# Design review: a minibinder for an Amycolatopsis oxidoreductase

The target is an LLM class flavin-dependent oxidoreductase from Amycolatopsis, possibly a single domain of the protein.

Target sequence: MTERPFRFGIVGTATDLAGWTDLARRAEDAGYDVLLSPDPQPAGDPFTLLSAAAAVTTTLHTGTFVAVERFRDRELLAWQASSLHGFTAGRFELGLGTGRPDAVGHAAKLGVEFGTRAERLTHLADTLAHLREQPDRPPLLVAAGGPKTLEVAARLADIVTLAWLPGTTEPEAKALVDHFRRACDRLDEIELSLNIMAVGDGPAPWVERFAGVTAEELVRRGAVTVLPGTHREQADTLLRRRDEYGTSYVTINASFLDEFAPVIELLKGR

The site combines a largely nonpolar surface around the target's Trp164, Pro166, Trp206 and Phe210 with a charged region around Arg100, Asp102, Arg117 and Arg120. The binder began as a 68-residue design with three helices.

Starting sequence: LNMTDEEIYDAIVAMIQWESLIDDDDDEELTAIMKQGLAALELYKSPDFPKAFDDLLEAFGDYNRRNN

In silico complex, binder last:
């Protein structure tokens, strides 16, 4: 096969268990493939929430997007990941990253050492290698933008999300993908993801505050992080991007759950 | 701050998730903004949260406008 089928992920949270399980059911019913949690997750521990989501669904996968690797003891992390993956018959993927300096306070609350960037990256690579030795390991996702993290992802990841910025243009995104492809000798083992900030012509109120510019300006710049136009135009854009730079795993914020669902239907089976 | 609780939660998730994808420790301004974000999150159930979150969105939006 020369291309991967589309997968669709939704990133979300909720205020309580009822809201969280409702989100999981709605995501599954709308045709999303994966419910994704950031770390920290506002509602609590990502593994706790993702277990609850898996319990109320039948086909929906769950994943971290991404867990800060240093927040948890390596052996505890490996056990949590393999348990969730095994107990759900493979409906879990583990996204990992180093975190940033702002995370040091949360690491202290958890009673764990955070370390320097170099130490955290070395620790991340060692943890990924350790996980790959486990027979029941989940798929491993790595977010990468810098040259050292890209090298780790090229060796050890199953899924790569490149570090897009809100204003990253399609030519810039293609250049980064092309660079990664030249640096990776196992591309047929890699699923590439594309993180979308906004879809359609009526963005959520937070999007323009978040981006610091209007959605119209992002479209005018050719930002890879927006999908303007009709649902058919959005689907056609995703098909073109998969053909041009191989991005087949599309992640969407929960504020667009309903708005994006028709695009999933248009791309069904593709 | 003219956002529903759901919209606020979606924006918080977006900030944490997008920041987690940034592979750069050297941006001290982004670090300060994200520390402000974590502090605002600790206030979530407080009457002070709407203003704290509005200030955070202003800082983050301004940062993105200048760096994009």
């Amino acid at each position: 096969m020369t291309e991967r089928p589309f997968r669709f992920g939704i990133v979300g949270t909720a205020t309580d268990l009822a809201g969280w399980t409702d989100l999981a059911r709605r995501a599954e019913d709308a045709g999303y493939d994966v419910l994704l949690s950031p770390d920290p997750q506002p509602a609590g521990d990502p593994f706790t929430l993702l277990s609850a989501a898996a319990a109320v669904t039948t086909t929906l996968h769950t994943g971290t997007f991404v867990a800060v690797e240093r927040f948890r003891d390596r052996e505890l992390l490996a056990w949590q990941a393999s348990s969730l993956h095994g107990f759900t018959a493979g409906r879990f993927e583990l996204g990992l990253g180093t975190g940033r300096p702002d995370a040091v306070g949360h690491a202290a609350k958890l009673g764990v050492e955070f370390g320097t960037r170099a130490e955290r990256l070395t620790h991340l690579a060692d943890t990924l290698a350790h996980l790959r030795e486990q027979p029941d390991r989940p798929p491993l996702l790595v977010a990468a933008g810098g040259p050292k993290t890209l090298e780790v992802a090229a060796r050890l990841a199953d899924i790569v999300t490149l570090a897009w910025l809100p204003g990253t243009t399609e030519p810039e995104a293609k250049a980064l993908v092309d660079h990664f492809r030249r640096a990776c000798d196992r591309l047929d083992e890699i699923e590439l993801s594309l993180n979308i900030m906004a879809v359609g012509d009526g963005p959520a109120p937070w999007v323009e505050r978040f981006a610091g510019v209007t959605a119209e300006e992002l479209v005018r710049r050719g930002a890879v992080t927006v999908l303007p136009g009709t649902h058919r135009e959005q689907a056609d854009t995703l098909l073109r991007r998969r053909d041009e730079y191989g991005t087949s795993y599309v992640t969407i914020n929960a504020s667009f759950l309903d708005e994006f669902a028709p695009v999933i239907e248009l791309l069904k089976g593709r | 701050l003219n956002m529903t609780d759901e919209e606020i939660y979606d924006a918080i998730v977006a900030m944490i998730q997008w920041e987690s994808l940034i592979d750069d420790d050297d941006d001290e301004e982004l670090t300060a903004i994200m520390k402000q974000g974590l502090a605002a999150l600790e206030l979530y159930k407080s009457p002070d949260f709407p203003k704290a979150f509005d200030d955070l969105l202003e800082a983050f939006g301004d940062y993105n406008r200048r760096n994009n």

All structures and outcomes here come from prediction, and no affinity was measured. Each trial made one mutation in the baseline, meaning the best design up to that point.

## The second and third helices

Trial 1, Glu42→Trp in the binder's second helix, made binding less likely, by the model. The glutamate had only grazed the target's Lys109, whereas the tryptophan lay against His106, and binder Leu41 gained a contact with target Pro42. These added contacts do not explain the decline.

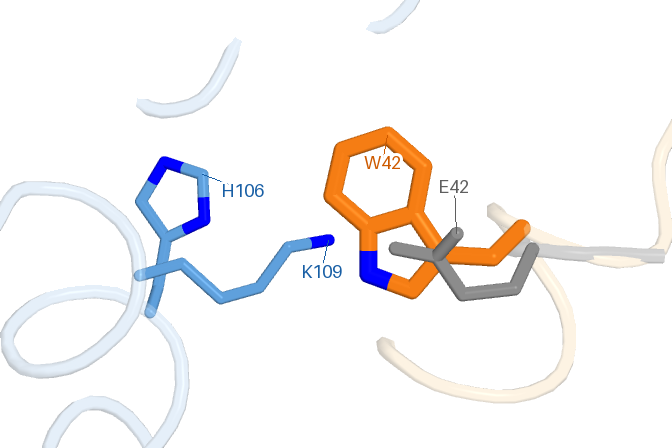
Binder Glu42→Trp beside target His106 and Lys109, with the old side chain in gray, the new one in orange and target residues in blue. The close-ups each come from a single predicted structure, whose polar contacts are dashed; the discussion ignores those that don't recur across predictions.

Trial 2 put Phe60→Val in the third helix, and the predicted chance of binding hardly moved. Valine still rested on the target's Phe210, suggesting that a smaller hydrophobic group could stand in for the ring. Contacts along the first helix also shifted, with binder Asp10 losing target Asn253 and Ser255.

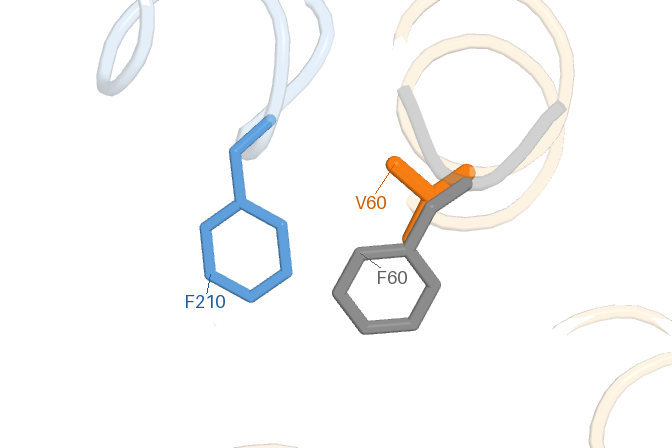
Binder Phe60→Val beside target Phe210.

With Phe60→Gly in trial 3, the model judged the design less likely to bind. Glycine scarcely reached the target's Phe210. The same contacts were lost elsewhere as with valine, so the likelier causes were the missing nonpolar side chain and glycine's tendency to loosen a helix. Phe60 stayed.

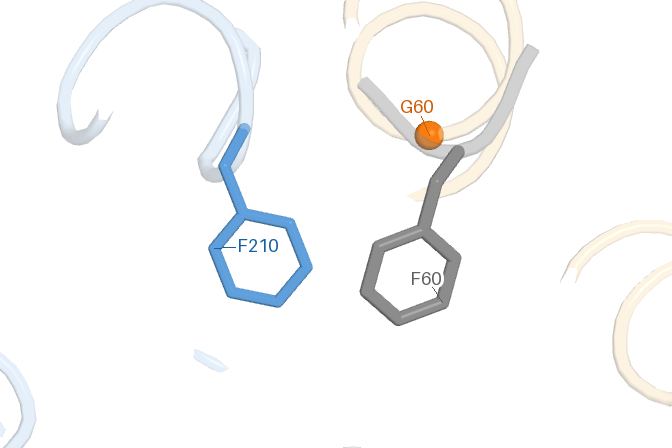
Binder Phe60→Gly beside target Phe210.

## The first helix and the Arg209 edge

Trial 4, Trp18→Tyr in the first helix, lowered the predicted likelihood of binding. Tryptophan had spanned the target's Trp164, Leu165, Pro166, Asn195, Met197, Phe210 and Thr225. Tyrosine kept only Leu165, Pro166 and Phe210. Its single ring was probably too small to fill the pocket that the indole had occupied.

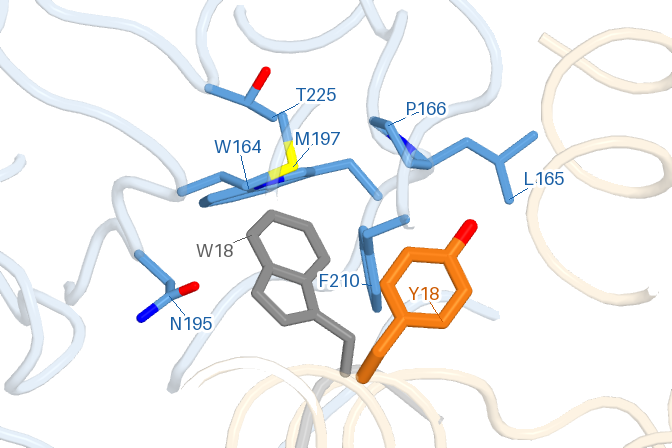
Binder Trp18→Tyr among target Trp164, Leu165, Pro166, Asn195, Met197, Phe210 and Thr225.

In trial 5, Tyr9→Gln left the design less likely to bind in the model. The tyrosine, early in the first helix, had covered target Thr13, Ala14 and Thr15, while glutamine just brushed Thr15. A flexible polar chain seemed a poor substitute for a flat ring. Binder Trp18 also lost target Asn195 and Met197, and binder Glu19 lost its salt bridge to target Arg100.

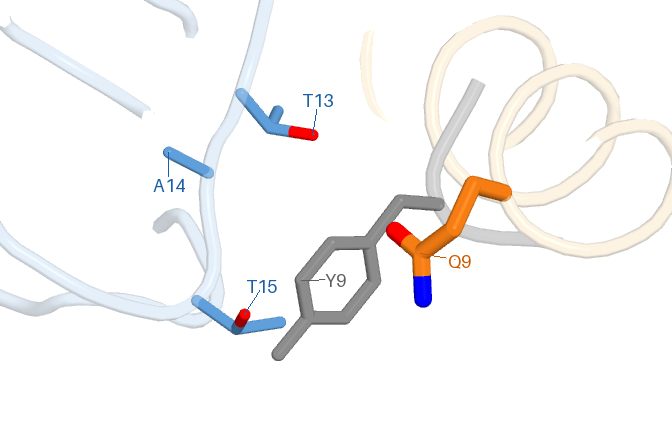
Binder Tyr9→Gln beside target Thr13, Ala14 and Thr15.

Leu57→Tyr, in the third helix, was trial 6, and the model found it far less likely to bind. Leucine had sat against the target's Arg209. With tyrosine, the binder could not be placed reliably. The larger, stiffer side chain may have crowded the interface or the binder's own helices, but there were no dependable contacts to check this against.

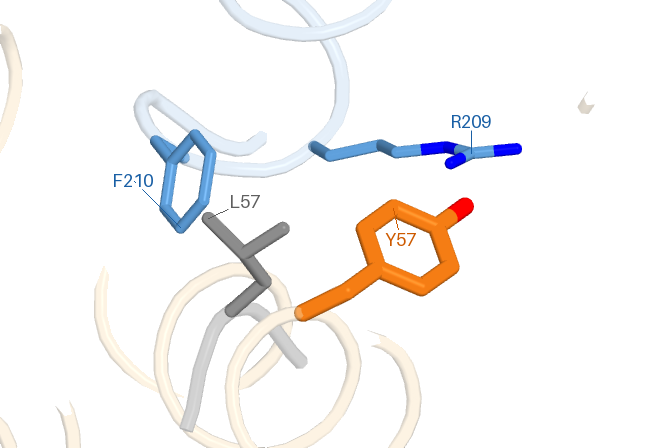
Binder Leu57→Tyr near target Arg209 and Phe210.

Trial 7 shortened a first-helix side chain with Ile16→Val, and binding became less likely by prediction. Isoleucine had touched target Pro38 and Pro42; valine touched Pro38 and Pro40. Binder Met15 lost target Phe210, and Trp18 again lost Asn195 and Met197. Removing one carbon may have changed how the helix sat.

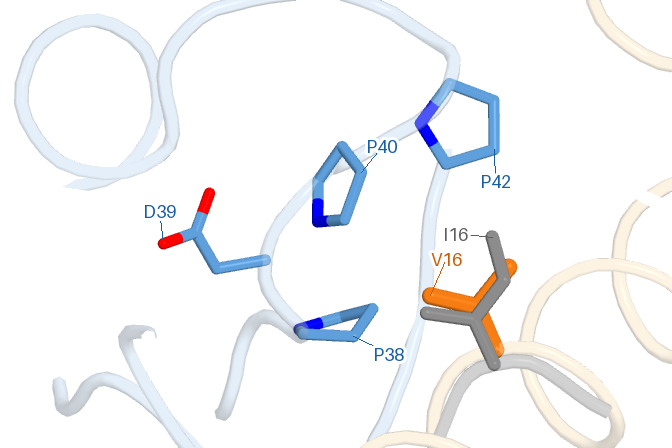
Binder Ile16→Val beside target Pro38, Asp39, Pro40 and Pro42.

Trial 8, Ile8→Lys in the same helix, made the design more likely to bind, by the model. Neither residue held a consistent contact with the target, so the effect was presumably indirect. Lysine might suit a stretch rich in the binder's own acidic residues. Binder Leu1 now reached target Pro205 and Trp206, and Met15 also met Trp206, while Asp10 lost Asn253 and Ser255 and Ala14 lost Phe210. The Lys8 design became the baseline.

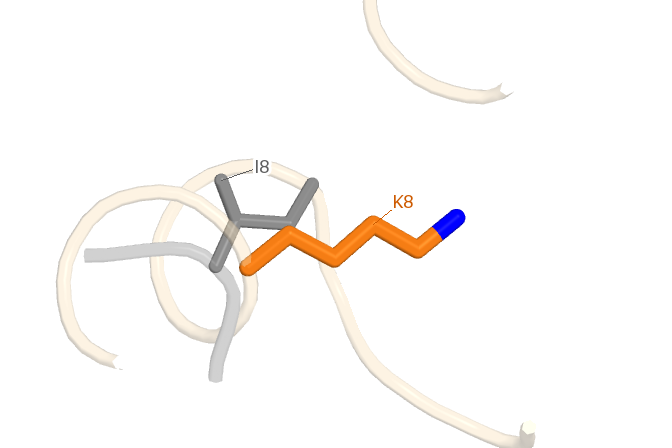
Binder Ile8→Lys, with no target residue close enough to draw.

Trial 9 tested Trp18→Met, which the model rated less likely to bind. In this baseline, the tryptophan hydrogen-bonded to the backbone of target Trp164 and lay against Pro166, Asn195, Ile196, Met197, Phe210 and Thr225. Methionine retained just Met197 and Phe210. Together with the tyrosine result, this suggested that the pocket favored the whole indole, beyond simply an aromatic or hydrophobic group.

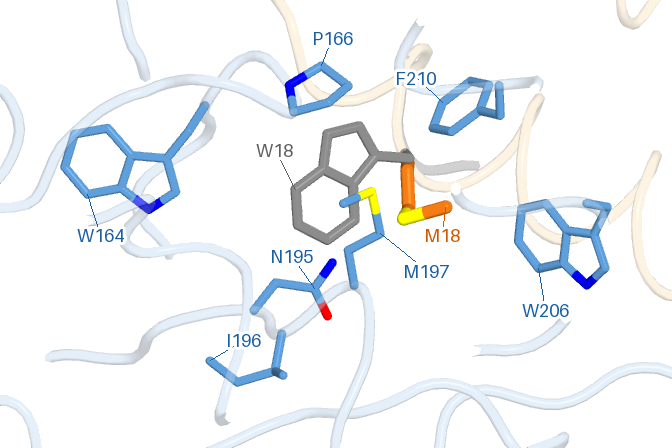
Binder Trp18→Met among target Trp164, Pro166, Asn195, Ile196, Met197, Trp206 and Phe210.

For trial 10, Glu58→Asp in the third helix, the predicted likelihood of binding was about the same. Glutamate had little contact with target Arg209 in this baseline, and aspartate formed a salt bridge with it. Exposed ion pairs compete with water, which may be why this one added so little. Glu58 was kept.

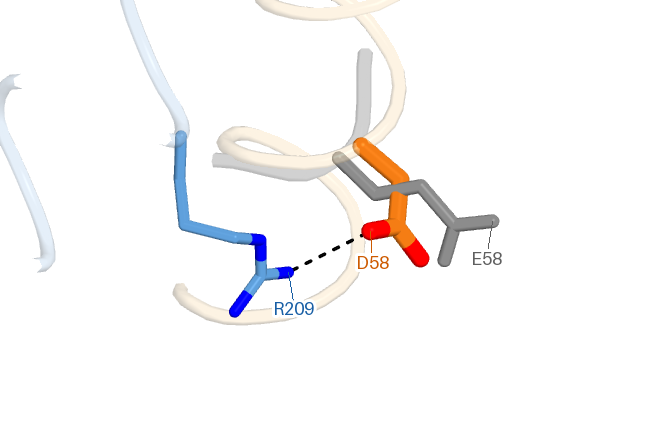
Binder Glu58→Asp beside target Arg209.

Trial 11, Asp10→Ala in the first helix, left the design neither more nor less likely to bind, by the model. Aspartate had rested on target Thr13, which alanine only skimmed. Neither the charge nor that contact appeared to matter much, and the baseline stood.

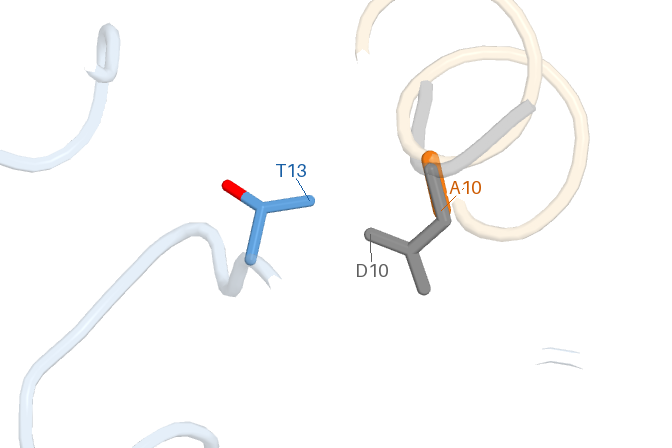
Binder Asp10→Ala beside target Thr13.

## The loops around Arg100 and Pro166

Thr31→Tyr, in the second helix, made predicted binding far less likely in trial 12. Threonine had hydrogen-bonded to target Arg100 and nestled against Pro101 and Asp102. Tyrosine kept only Pro101. Binder Gln17 also lost target Pro38 and its hydrogen bond to the Phe65 backbone, and binder Leu21 lost target Val66. The ring probably held its hydroxyl too far out to replace threonine's, and its bulk may have displaced the binder.

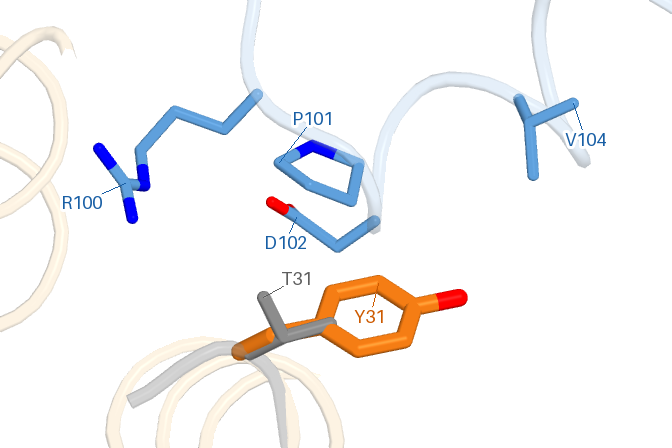
Binder Thr31→Tyr beside target Arg100, Pro101, Asp102 and Val104.

Trial 13 changed the binder's last residue, Asn68→Ser, with little effect on the modelled chance of binding. Asparagine had touched target Leu165 and made hydrogen bonds with Gly167 and Arg221. Serine was barely within reach of the latter two, though binder Asp23 gained a hydrogen bond to the target's Gly145 backbone. Bonds at a mobile chain end may be worth little. The mutation was not adopted.

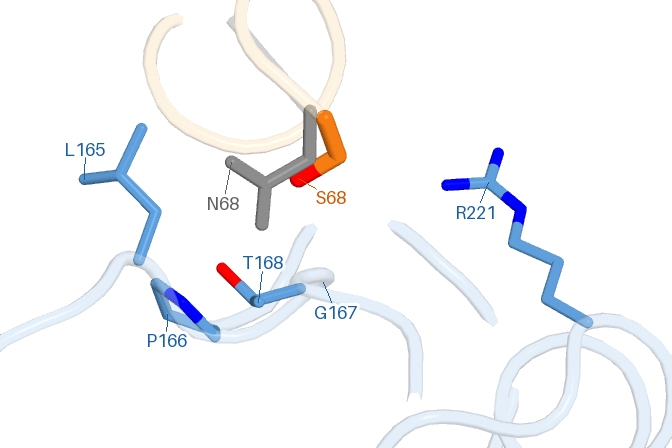
Binder Asn68→Ser near target Leu165, Pro166, Gly167, Thr168 and Arg221.

In trial 14, Glu19→Met near the end of the first helix produced a design more likely to bind, by the model. The glutamate had paired with target Arg100 in the starting design, but in this baseline it lay only against Phe210. Methionine kept Phe210 and added Pro166, plausibly suiting that nonpolar surface better than a carboxylate that prefers water. The gain came despite binder Asp23 losing a hydrogen bond to target Gly146 and Asn68 losing target Leu165. Met19 joined Lys8 in the baseline.

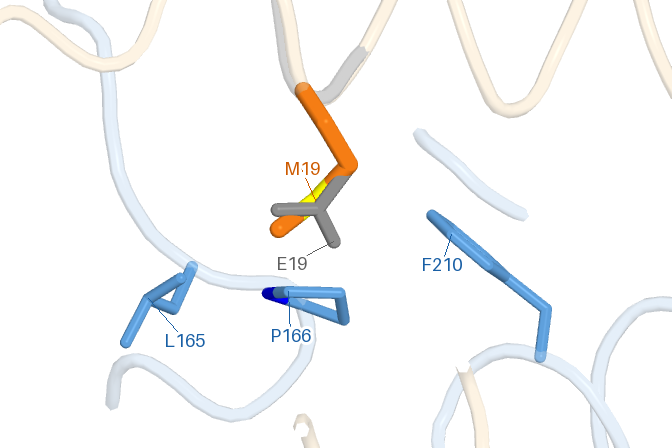
Binder Glu19→Met beside target Leu165, Pro166 and Phe210.

Trial 15, Arg66→Lys in the third helix, was about as likely to bind as the baseline, by prediction. The swap preserved the charge, and neither side chain engaged the target consistently. Binder Asp23 regained its bond to target Gly146 and added contact with Arg117, without evident benefit. Arg66 remained.

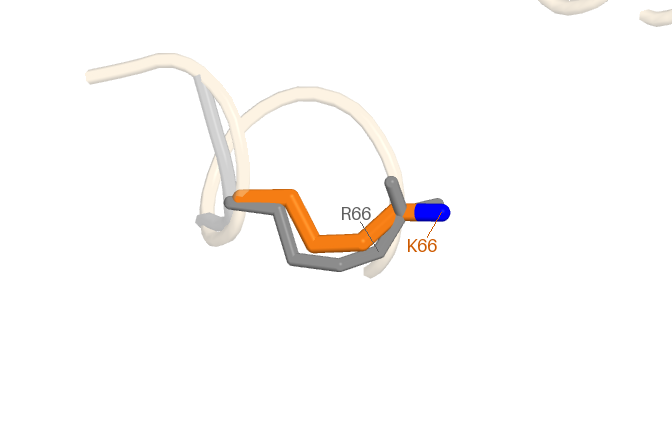
Binder Arg66→Lys, with no target residue near enough to be shown.

After Asp24→Asn in trial 16, in the loop following the first helix, the model's outlook for binding was essentially unchanged. Both residues hydrogen-bonded to target Arg100 through their backbone, and asparagine added a side-chain bond. That may have offset the lost negative charge, or the side chain may simply have mattered little. Asp24 was retained.

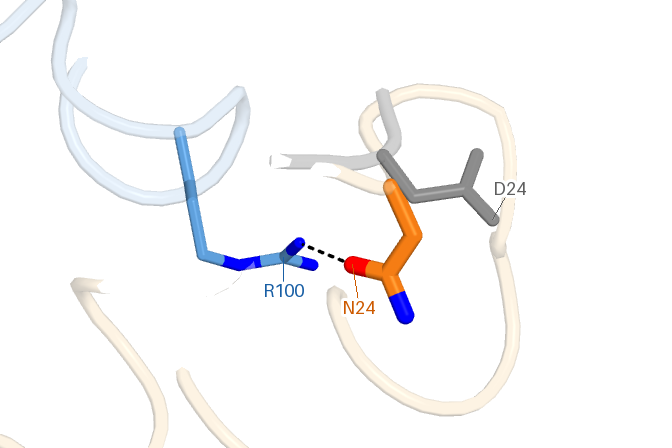
Binder Asp24→Asn beside target Arg100.

## What the target favors

The best design carried Ile8→Lys and Glu19→Met. By the model, it was far more likely to bind than the starting design, and its interface was predicted with confidence.

Final sequence: LNMTDEEKYDAIVAMIQWMSLIDDDDDEELTAIMKQGLAALELYKSPDFPKAFDDLLEAFGDYNRRNN

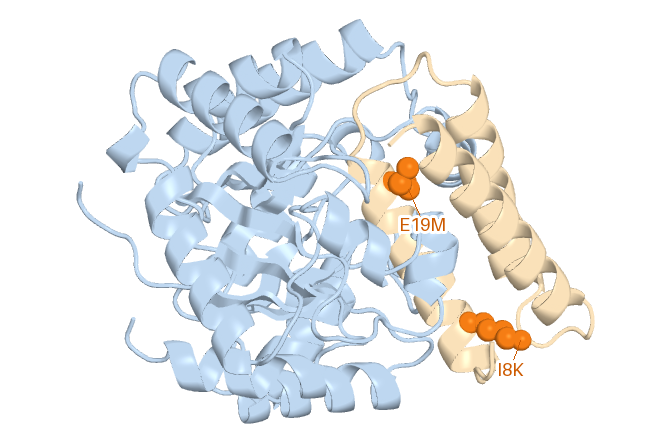
The final complex, with the target in pale blue, the binder in pale orange and the side chains changed from the start as orange spheres.

The predictions favor a hydrophobic center built on binder Trp18, with Met19 covering target Pro166 and Phe210. Binder position 60 needs a nonpolar side chain against Phe210, and either phenylalanine or valine serves. Further along the interface, the model prefers the ring of binder Tyr9 near target Thr15 and the full length of binder Ile16. Away from direct contact, it prefers lysine to isoleucine at binder position 8.

On the charged side, the predictions favor small, hydrogen-bonding binder Thr31 against target Arg100. Binder Asp23 and Asp25 form salt bridges with target Arg117 and Arg120, though neither was mutated. Binder positions 10, 24, 58, 66 and 68 tolerated the substitutions tried, and extra polar bonds at 24 and 58 brought no clear predicted gain.

The changes the predictions disfavor are shrinking binder Trp18, stripping position 60 to glycine, placing tryptophan at 42 and, above all, putting a bulky tyrosine in place of Thr31 or Leu57.